# Fitting a nanobody to the helical face of KhpA

How can a binder cover a greasy patch while accommodating the charges around it? The RNA-binding protein KhpA, from the Terrabacteria group, poses this problem with helices rich in leucine, valine and alanine, bordered by arginine, lysine and aspartate. Every structure here is computed, and each effect is judged by a prediction model's assessment of the interface, with nothing measured in a laboratory.

Target sequence: MSSIAAESKSISGLLEYLIKSLVDDPESVTITEVERPDITVYEVRVAPGDLGRIIGKQGRVVNALRTVARAAARGERRVQVEVISDAS

Starting nanobody: QVQLQESGGGLVQPGGSLRLSCAASGFGSSLTIFYWVRQAPGEGREWVSVINWRRGLTYYADSVKGRFTIARDNVKNTLYLLMDSLKSDDTAVYYCAALVFRPRELSGHVHWGQGTQVTVSS

Modelled complex:
């Protein structure tokens, strides 16, 4: 297991912990890693009623989550957190 | 105004123990999650441990599970990291951080301390 793969799983676990602490329905929380050549995207899905809580006013909550995820990343690898709406 | 100040770093032998402290103020009755992050020389940052202040629920990175314990003192508003069985690759600057959420205001902010050096030398 490479150190990059171990770091990515660690960040997913941290984000899951944080997001479950914020929402009303923690069992609906999922984090999906999408790895690209120079960036890892953590896609966050929550129950529809929890979207406002994890985005926050003017995006302030999701930006705090992004700050935490980026601070946890090593080296110069880029990290992004995206909230995914299922309303396709 | 959230303020965080770390202390307790130092030089220790492999297998040794240290207790880091983080004096915290200004977080109030918010949903506050504290965590420790470390940064080894020439490397990126690695999160270590996290605690939900009110509920006391903890979570640890796999690299420190079973060796480190995060704890809180509600009277002194102090966060601790108890580090046992230290290894040379635990050498790093350790930062205390607070993620302060106010859900009814839909707000969240991250606050950082200045860091404390831990050196584990063989």
């Amino acid at each position: 297991m490479s150190s990059i793969a171990a770091e990515s799983k660690s960040i997913s676990g941290l984000l899951e912990y944080l997001i479950k602490s914020l929402v009303d329905d923690p069992e609906s929380v999922t984090i999906t890693e999408v790895e690209r050549p120079d960036i890892t995207v953590y896609e966050v899905r929550v129950a529809p009623g929890d979207l406002g809580r994890i985005i926050g006013k003017q995006g302030r909550v999701v930006n705090a989550l992004r700050t935490v995820a980026r601070a946890a990343a090593r080296g110069e690898r880029r990290v992004q957190v995206e909230v995914i709406s299922d309303a396709s | 105004q959230v303020q965080l100040q770390e202390s307790g770093g130092g030089l220790v032998q492999p297998g040794g123990s240290l207790r880091l402290s983080c004096a915290a103020s200004g977080f109030g009755s918010s949903l506050t999650i504290f965590y420790w992050v470390r940064q080894a020389p020439g490397e990126g940052r690695e999160w270590v441990s996290v605690i939900n202040w009110r509920r006391g629920l903890t979570y640890y990175a796999d690299s420190v599970k079973g060796r480190f314990t995060i704890a809180r003192d509600n009277v002194k508003n102090t966060l601790y990291l108890l580090m046992d069985s230290l290894k040379s690759d635990d050498t790093a600057v350790y930062y205390c951080a607070a993620l302060v959420f106010r859900p009814r205001e839909l707000s969240g902010h991250v606050h950082w301390g200045q860091g404390t050096q831990v050196t584990v030398s063989s």

Numbering runs sequentially along each chain, without an antibody scheme. All mutations are in the nanobody, whose binding loops are CDR1, CDR2 and CDR3. Each mutant is made from the running best and compared with it.

## Leucine 57 to threonine

What does a smaller, polar side chain do in CDR2?

Prediction: The mutant ranks far higher and becomes the running best. Both residues make a backbone hydrogen bond to target Tyr17, so that contact does not explain the gain. The position may simply suit a polar group better than a greasy one.

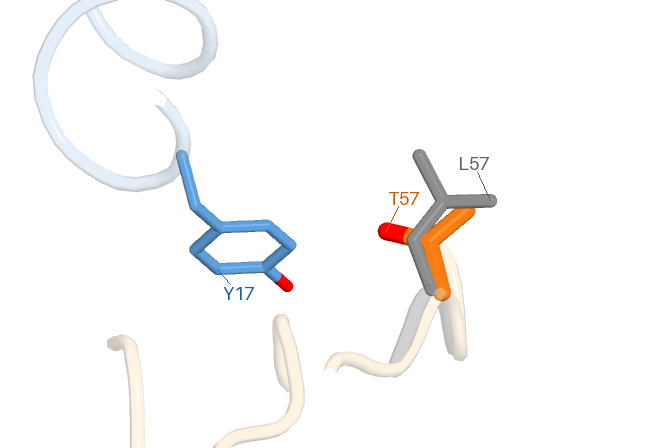
Leucine 57 (gray) to threonine (orange), with target Tyr17 (blue). Each close-up shows one of several predicted models, with close polar atoms joined by dashes; the text counts only contacts that most of the models share.

## Glycine 108 to alanine

Does one added methyl group in CDR3 matter?

Prediction: By the model, binding is more likely, and alanine is kept. Glycine only grazes target Arg60, Val61 and Ala64, whereas alanine rests against Val61, and nanobody Ser107 now meets Arg60. The methyl may fill a small gap or steady the loop.

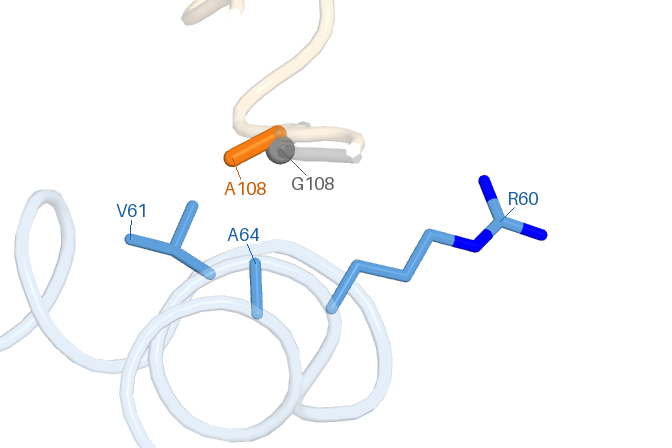
Glycine 108 to alanine, with target Arg60, Val61 and Ala64.

## Leucine 31 to proline

How does CDR1 respond to a rigid ring?

Prediction: The rank is about the same, and leucine stays. Its contact with target Leu22 disappears, as does a backbone hydrogen bond between nanobody Arg45 and target Ala73. Proline finds no lasting partner, so those contacts appear dispensable.

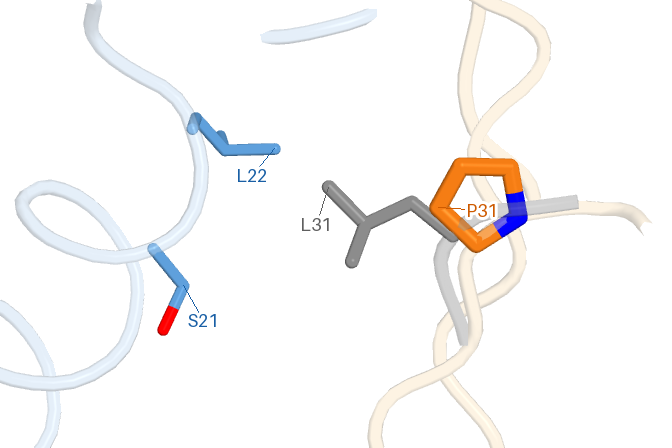
Leucine 31 to proline, with target Ser21 and Leu22.

## Leucine 106 to glutamine

What if this CDR3 side chain becomes polar?

Prediction: The mutant ranks about level, so leucine remains. Both residues lie against target Gly56 and Lys57 and form a backbone-to-backbone hydrogen bond with Lys57, an interaction that needs no hydrophobic side chain.

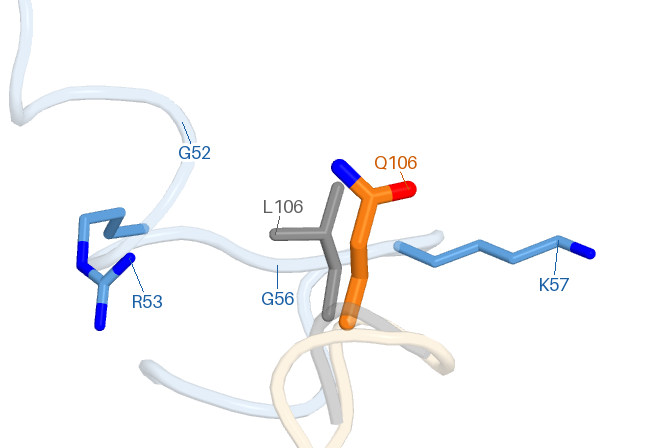
Leucine 106 to glutamine, with target Gly56 and Lys57.

## Phenylalanine 101 to valine

What follows from trading a CDR3 ring for a short branch?

Prediction: Valine ranks higher and is carried forward. Phenylalanine touches target Leu22, Arg53 and Val61, while valine keeps only Leu22. Nanobody Leu99 also loses its packing against target Leu18. These losses do not explain the improvement.

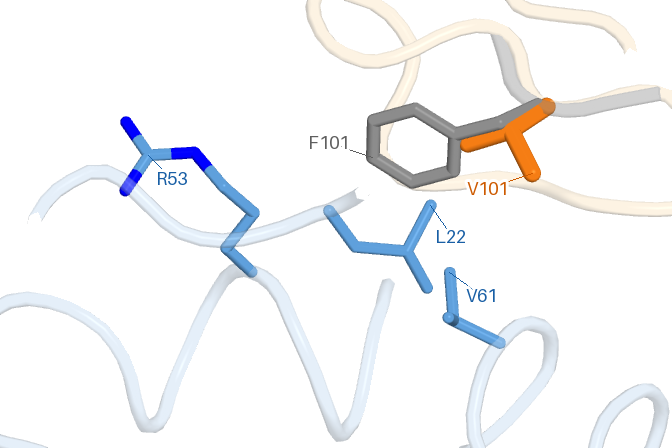
Phenylalanine 101 to valine, with target Leu22, Arg53 and Val61.

## Proline 103 to arginine and histidine 109 to serine

How do these CDR3 mutations fare together?

Prediction: The mutant is more likely to bind, by the model, and both mutations join the running best. Proline has no stable target contact, but arginine forms a salt bridge with target Asp24 and a hydrogen bond to the Leu22 backbone, despite lying near the target's positive Arg53. Position 109 brushes target Ala64 before and after. The new polar contacts could help, but this pair cannot assign credit to either mutation.

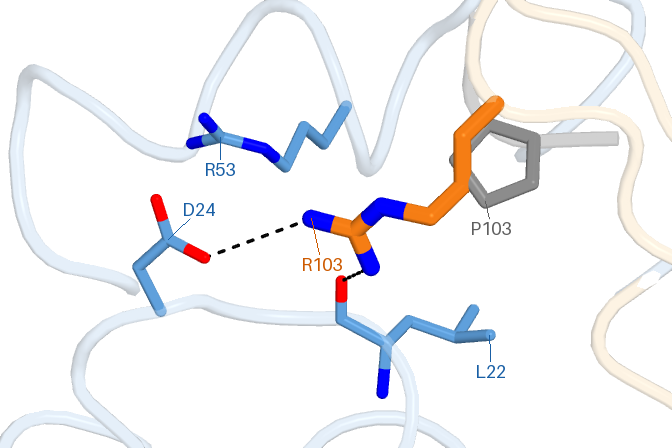
Proline 103 to arginine, with target Leu22, Asp24 and Arg53.

## Leucine 106 to isoleucine

Does moving a side chain's branch point make a difference?

Prediction: Isoleucine ranks lower and is dropped. Packing against target Gly56 and Lys57 and the backbone bond to Lys57 all persist, so the contacts offer no explanation. Branching next to the backbone, which leucine and glutamine both lack, may strain the loop.

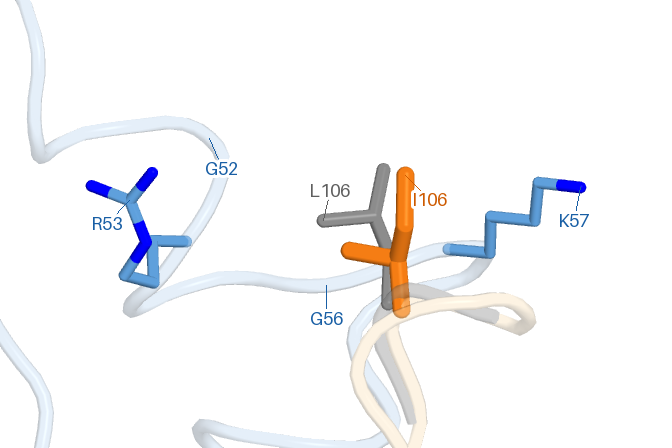
Leucine 106 to isoleucine, with target Gly56 and Lys57.

## Glutamate 105 to tyrosine

What happens when an aromatic ring replaces a CDR3 charge?

Prediction: The rank hardly moves, and glutamate stays. Either residue only skims target Lys57, suggesting that this side chain contributes little to the interface.

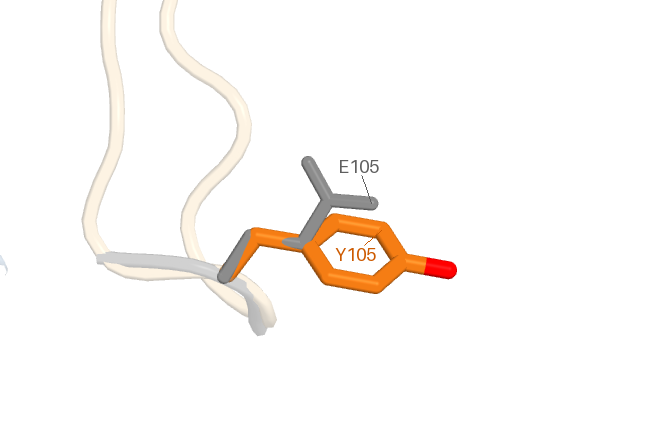
Glutamate 105 to tyrosine, with no target residue close enough to draw.

## Isoleucine 33 to tryptophan

How does a much larger hydrophobic residue fare in CDR1?

Prediction: The model finds binding less likely, so isoleucine is retained. Isoleucine sits against target Leu18, while tryptophan spreads over Tyr17, Leu18, Ser21 and Leu22. Nanobody Leu99 gains packing against target Leu18 and Val68, but nanobody Leu31 leaves target Leu22, and nanobody Thr57 loses a hydrogen bond to target Tyr17. The bulky ring may make room by displacing its neighbours.

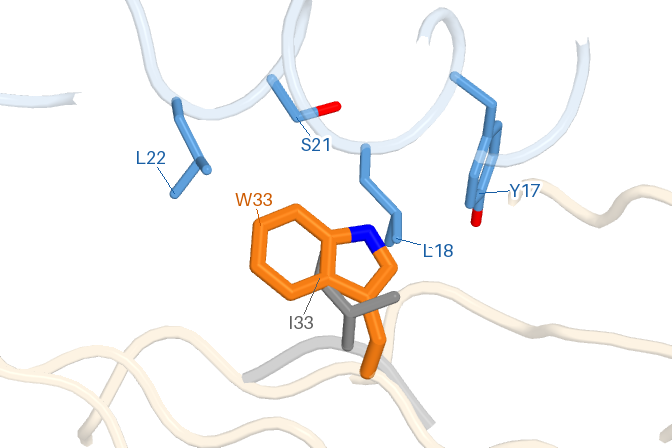
Isoleucine 33 to tryptophan, with target Tyr17, Leu18, Ser21 and Leu22.

## Serine 107 to aspartate

What does an added negative charge do in CDR3?

Prediction: The two rank about equally, and serine remains. Both lie against target Arg60. Although aspartate has the complementary charge, no salt bridge appears.

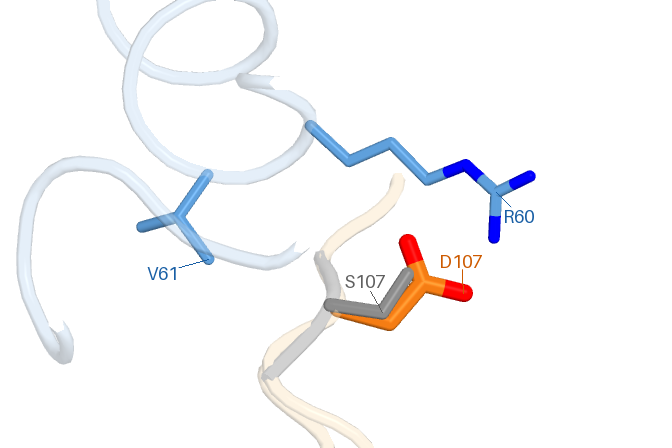
Serine 107 to aspartate, with target Arg60 and Val61.

## Leucine 99 to phenylalanine

What comes of placing a ring near the start of CDR3?

Prediction: Modelled binding is about as likely as before, and leucine stays. It only lightly touches target Leu18, Ala64 and Leu65, whereas phenylalanine presses against these plus Leu22 and Val68. The hydrophobic patch seems to accept the ring without rewarding it.

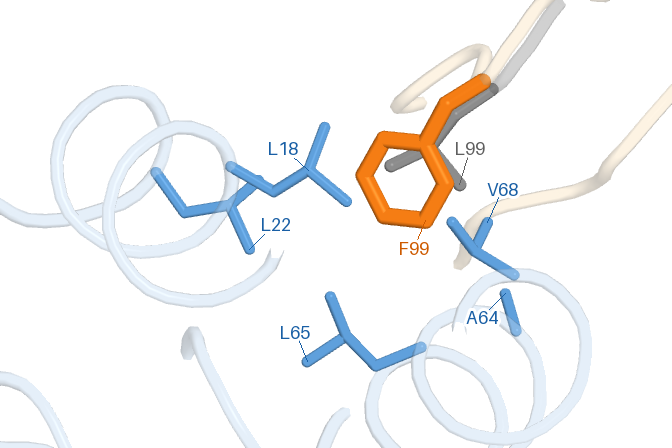
Leucine 99 to phenylalanine, with target Leu18, Leu22, Ala64, Leu65 and Val68.

## Threonine 57 to asparagine and tyrosine 59 to arginine

How does CDR2 take an amide and a positive charge together?

Prediction: The rank is essentially unchanged, and neither mutation is kept. Asparagine retains the backbone bond to target Tyr17 but trades a further hydrogen bond, which threonine makes in the running best, for packing. Nanobody Tyr59 covers target Gly13, Leu14 and Tyr17. Arginine keeps the Tyr17 contact, hydrogen-bonds to the Gly13 backbone and forms a salt bridge with target Glu16. Gains and losses may cancel.

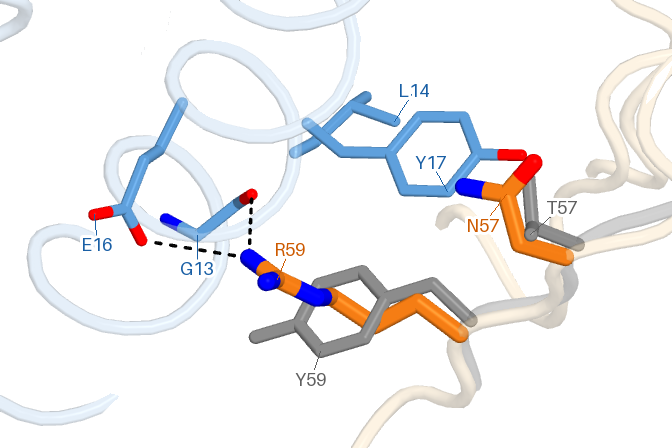
Threonine 57 to asparagine and tyrosine 59 to arginine, with target Gly13, Leu14, Glu16 and Tyr17.

## Valine 101 to tyrosine

What if a ring returns here, bearing a hydroxyl?

Prediction: Tyrosine ranks alongside valine, which stays. It keeps the contact with target Leu22, adds Val61 and hydrogen-bonds to the backbone of target Arg53. That bond may offset whatever disadvantages phenylalanine, since size alone cannot account for the ranking here.

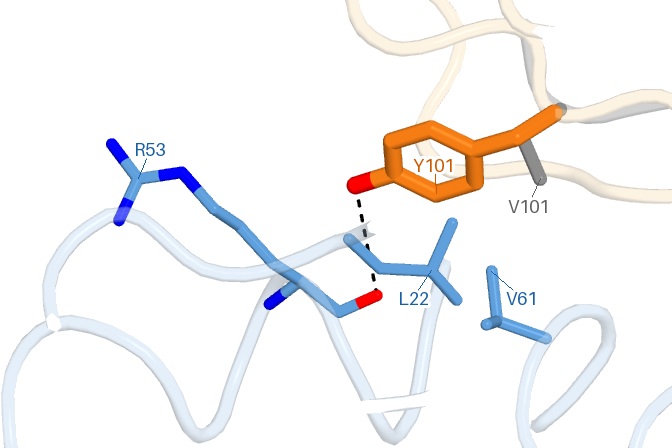
Valine 101 to tyrosine, with target Leu22, Arg53 and Val61.

## Arginine 103 to glutamine

What is the effect of removing this charge?

Prediction: By the model, binding is about equally likely, and arginine remains. Glutamine loses the salt bridge to target Asp24 and the hydrogen bond to target Leu22, which it merely grazes. Relief from repulsion by target Arg53 may compensate, or the earlier paired gain may owe more to removing proline or changing position 109.

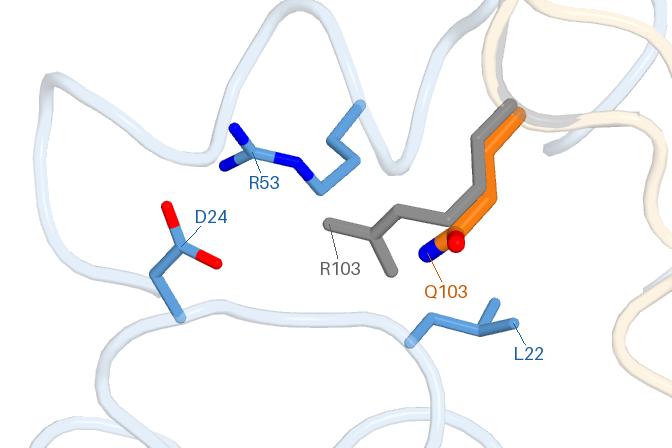
Arginine 103 to glutamine, with target Leu22, Asp24 and Arg53.

## Leucine 99 to tyrosine and serine 109 to asparagine

How does CDR3 fare with both side chains enlarged?

Prediction: The mutant ranks lower and is set aside. Where leucine makes only light contact, tyrosine presses against target Leu22, Ala64, Leu65 and Val68 and hydrogen-bonds to the Val61 backbone. Position 109 still just brushes target Ala64. Because phenylalanine is tolerated, burying a hydroxyl may be the cost, though asparagine could also be responsible.

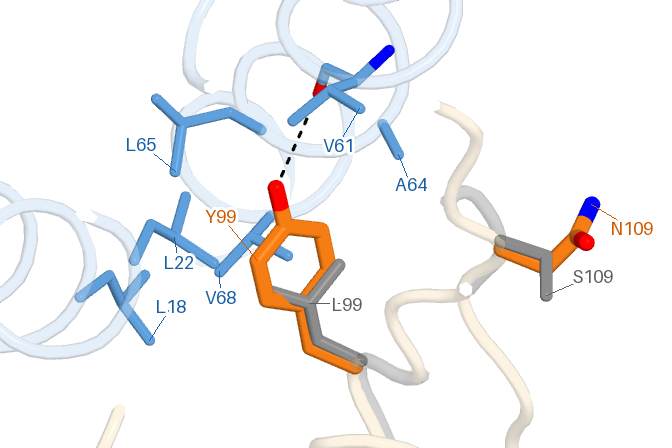
Leucine 99 to tyrosine and serine 109 to asparagine, with target Leu22, Val61, Ala64, Leu65 and Val68.

## Threonine 57 to serine

Does threonine's methyl group matter?

Prediction: Serine ranks about the same, so threonine stays. Both make the backbone bond and a further hydrogen bond to target Tyr17. The methyl appears optional, consistent with a preference for small polar residues here.

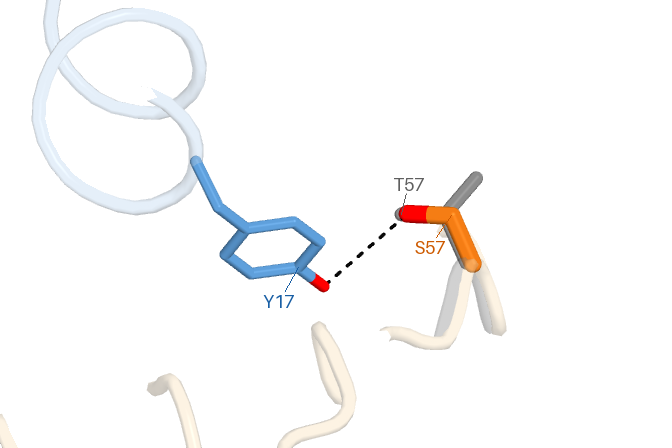
Threonine 57 to serine, with target Tyr17.

## Valine 110 to lysine

What does a long, charged side chain do late in CDR3?

Prediction: This mutant is far less likely to bind, by the model, and valine is retained. Both residues contact target Ala64 and Thr67, so the partners alone do not explain the drop. Lysine may pay for shedding water against an uncharged surface that offers no salt bridge.

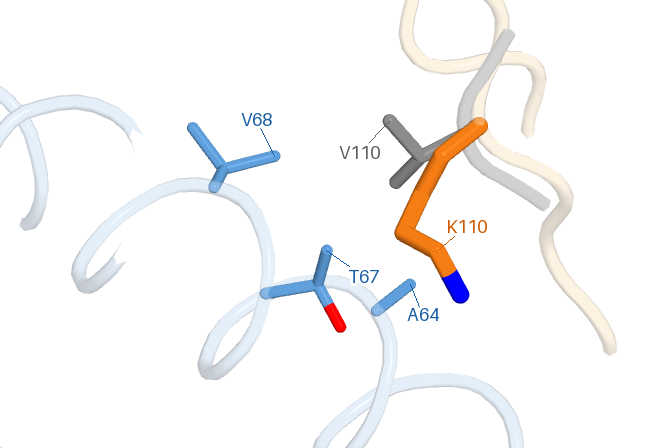
Valine 110 to lysine, with target Ala64, Thr67 and Val68.

## Tyrosine 59 to leucine

What if this CDR2 ring gives way to an aliphatic chain?

Prediction: The rank holds roughly steady, and tyrosine remains. Leucine loses target Gly13 and Leu14 but keeps Tyr17, the partner shared by every residue tried here and perhaps the one that matters.

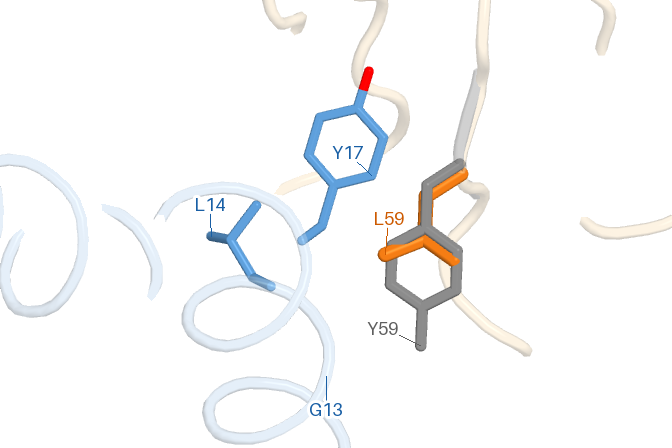
Tyrosine 59 to leucine, with target Gly13, Leu14 and Tyr17.

## The overall best

The best design combines leucine 57 to threonine, phenylalanine 101 to valine, proline 103 to arginine, glycine 108 to alanine and histidine 109 to serine. It ranks far higher than the start, and its interface is predicted with confidence.

Final nanobody: QVQLQESGGGLVQPGGSLRLSCAASGFGSSLTIFYWVRQAPGEGREWVSVINWRRGTTYYADSVKGRFTIARDNVKNTLYLLMDSLKSDDTAVYYCAALVVRRRELSASVHWGQGTQVTVSS

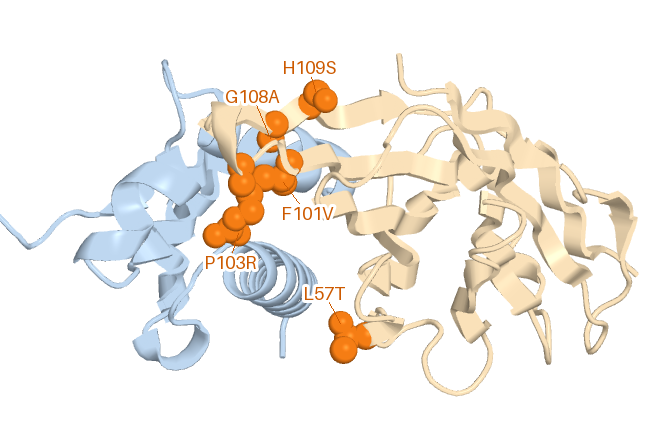
The final complex, with KhpA pale blue, the nanobody pale orange and side chains that differ from the start as orange spheres.

## What KhpA wants from a binder

The predictions favor modest hydrophobic side chains against the helices: nanobody Ile33 on target Leu18, Val101 on target Leu22, Ala108 on target Val61, and Val110 on target Ala64 and Thr67. Beside target Tyr17, they favor a small polar residue at nanobody position 57, such as threonine or serine. At position 106, leucine or glutamine serves, with a backbone bond to target Lys57. Nanobody Arg103 and Ser109 are favored as a pair, although glutamine does about as well at 103.

Other modelled contacts are untested by mutation. Nanobody Tyr35, Trp47, Val50 and Trp112 extend the hydrophobic cover, while its Glu43 and Glu46 pair with target Arg74.

The predictions disfavor lysine at 110 and leucine at 57 most strongly. They also count against tryptophan at 33, phenylalanine at 101, isoleucine at 106, and tyrosine at 99 combined with asparagine at 109. Extra contact alone earns no reliable gain, so they favor matching each side chain's shape and polarity to its own patch of the target.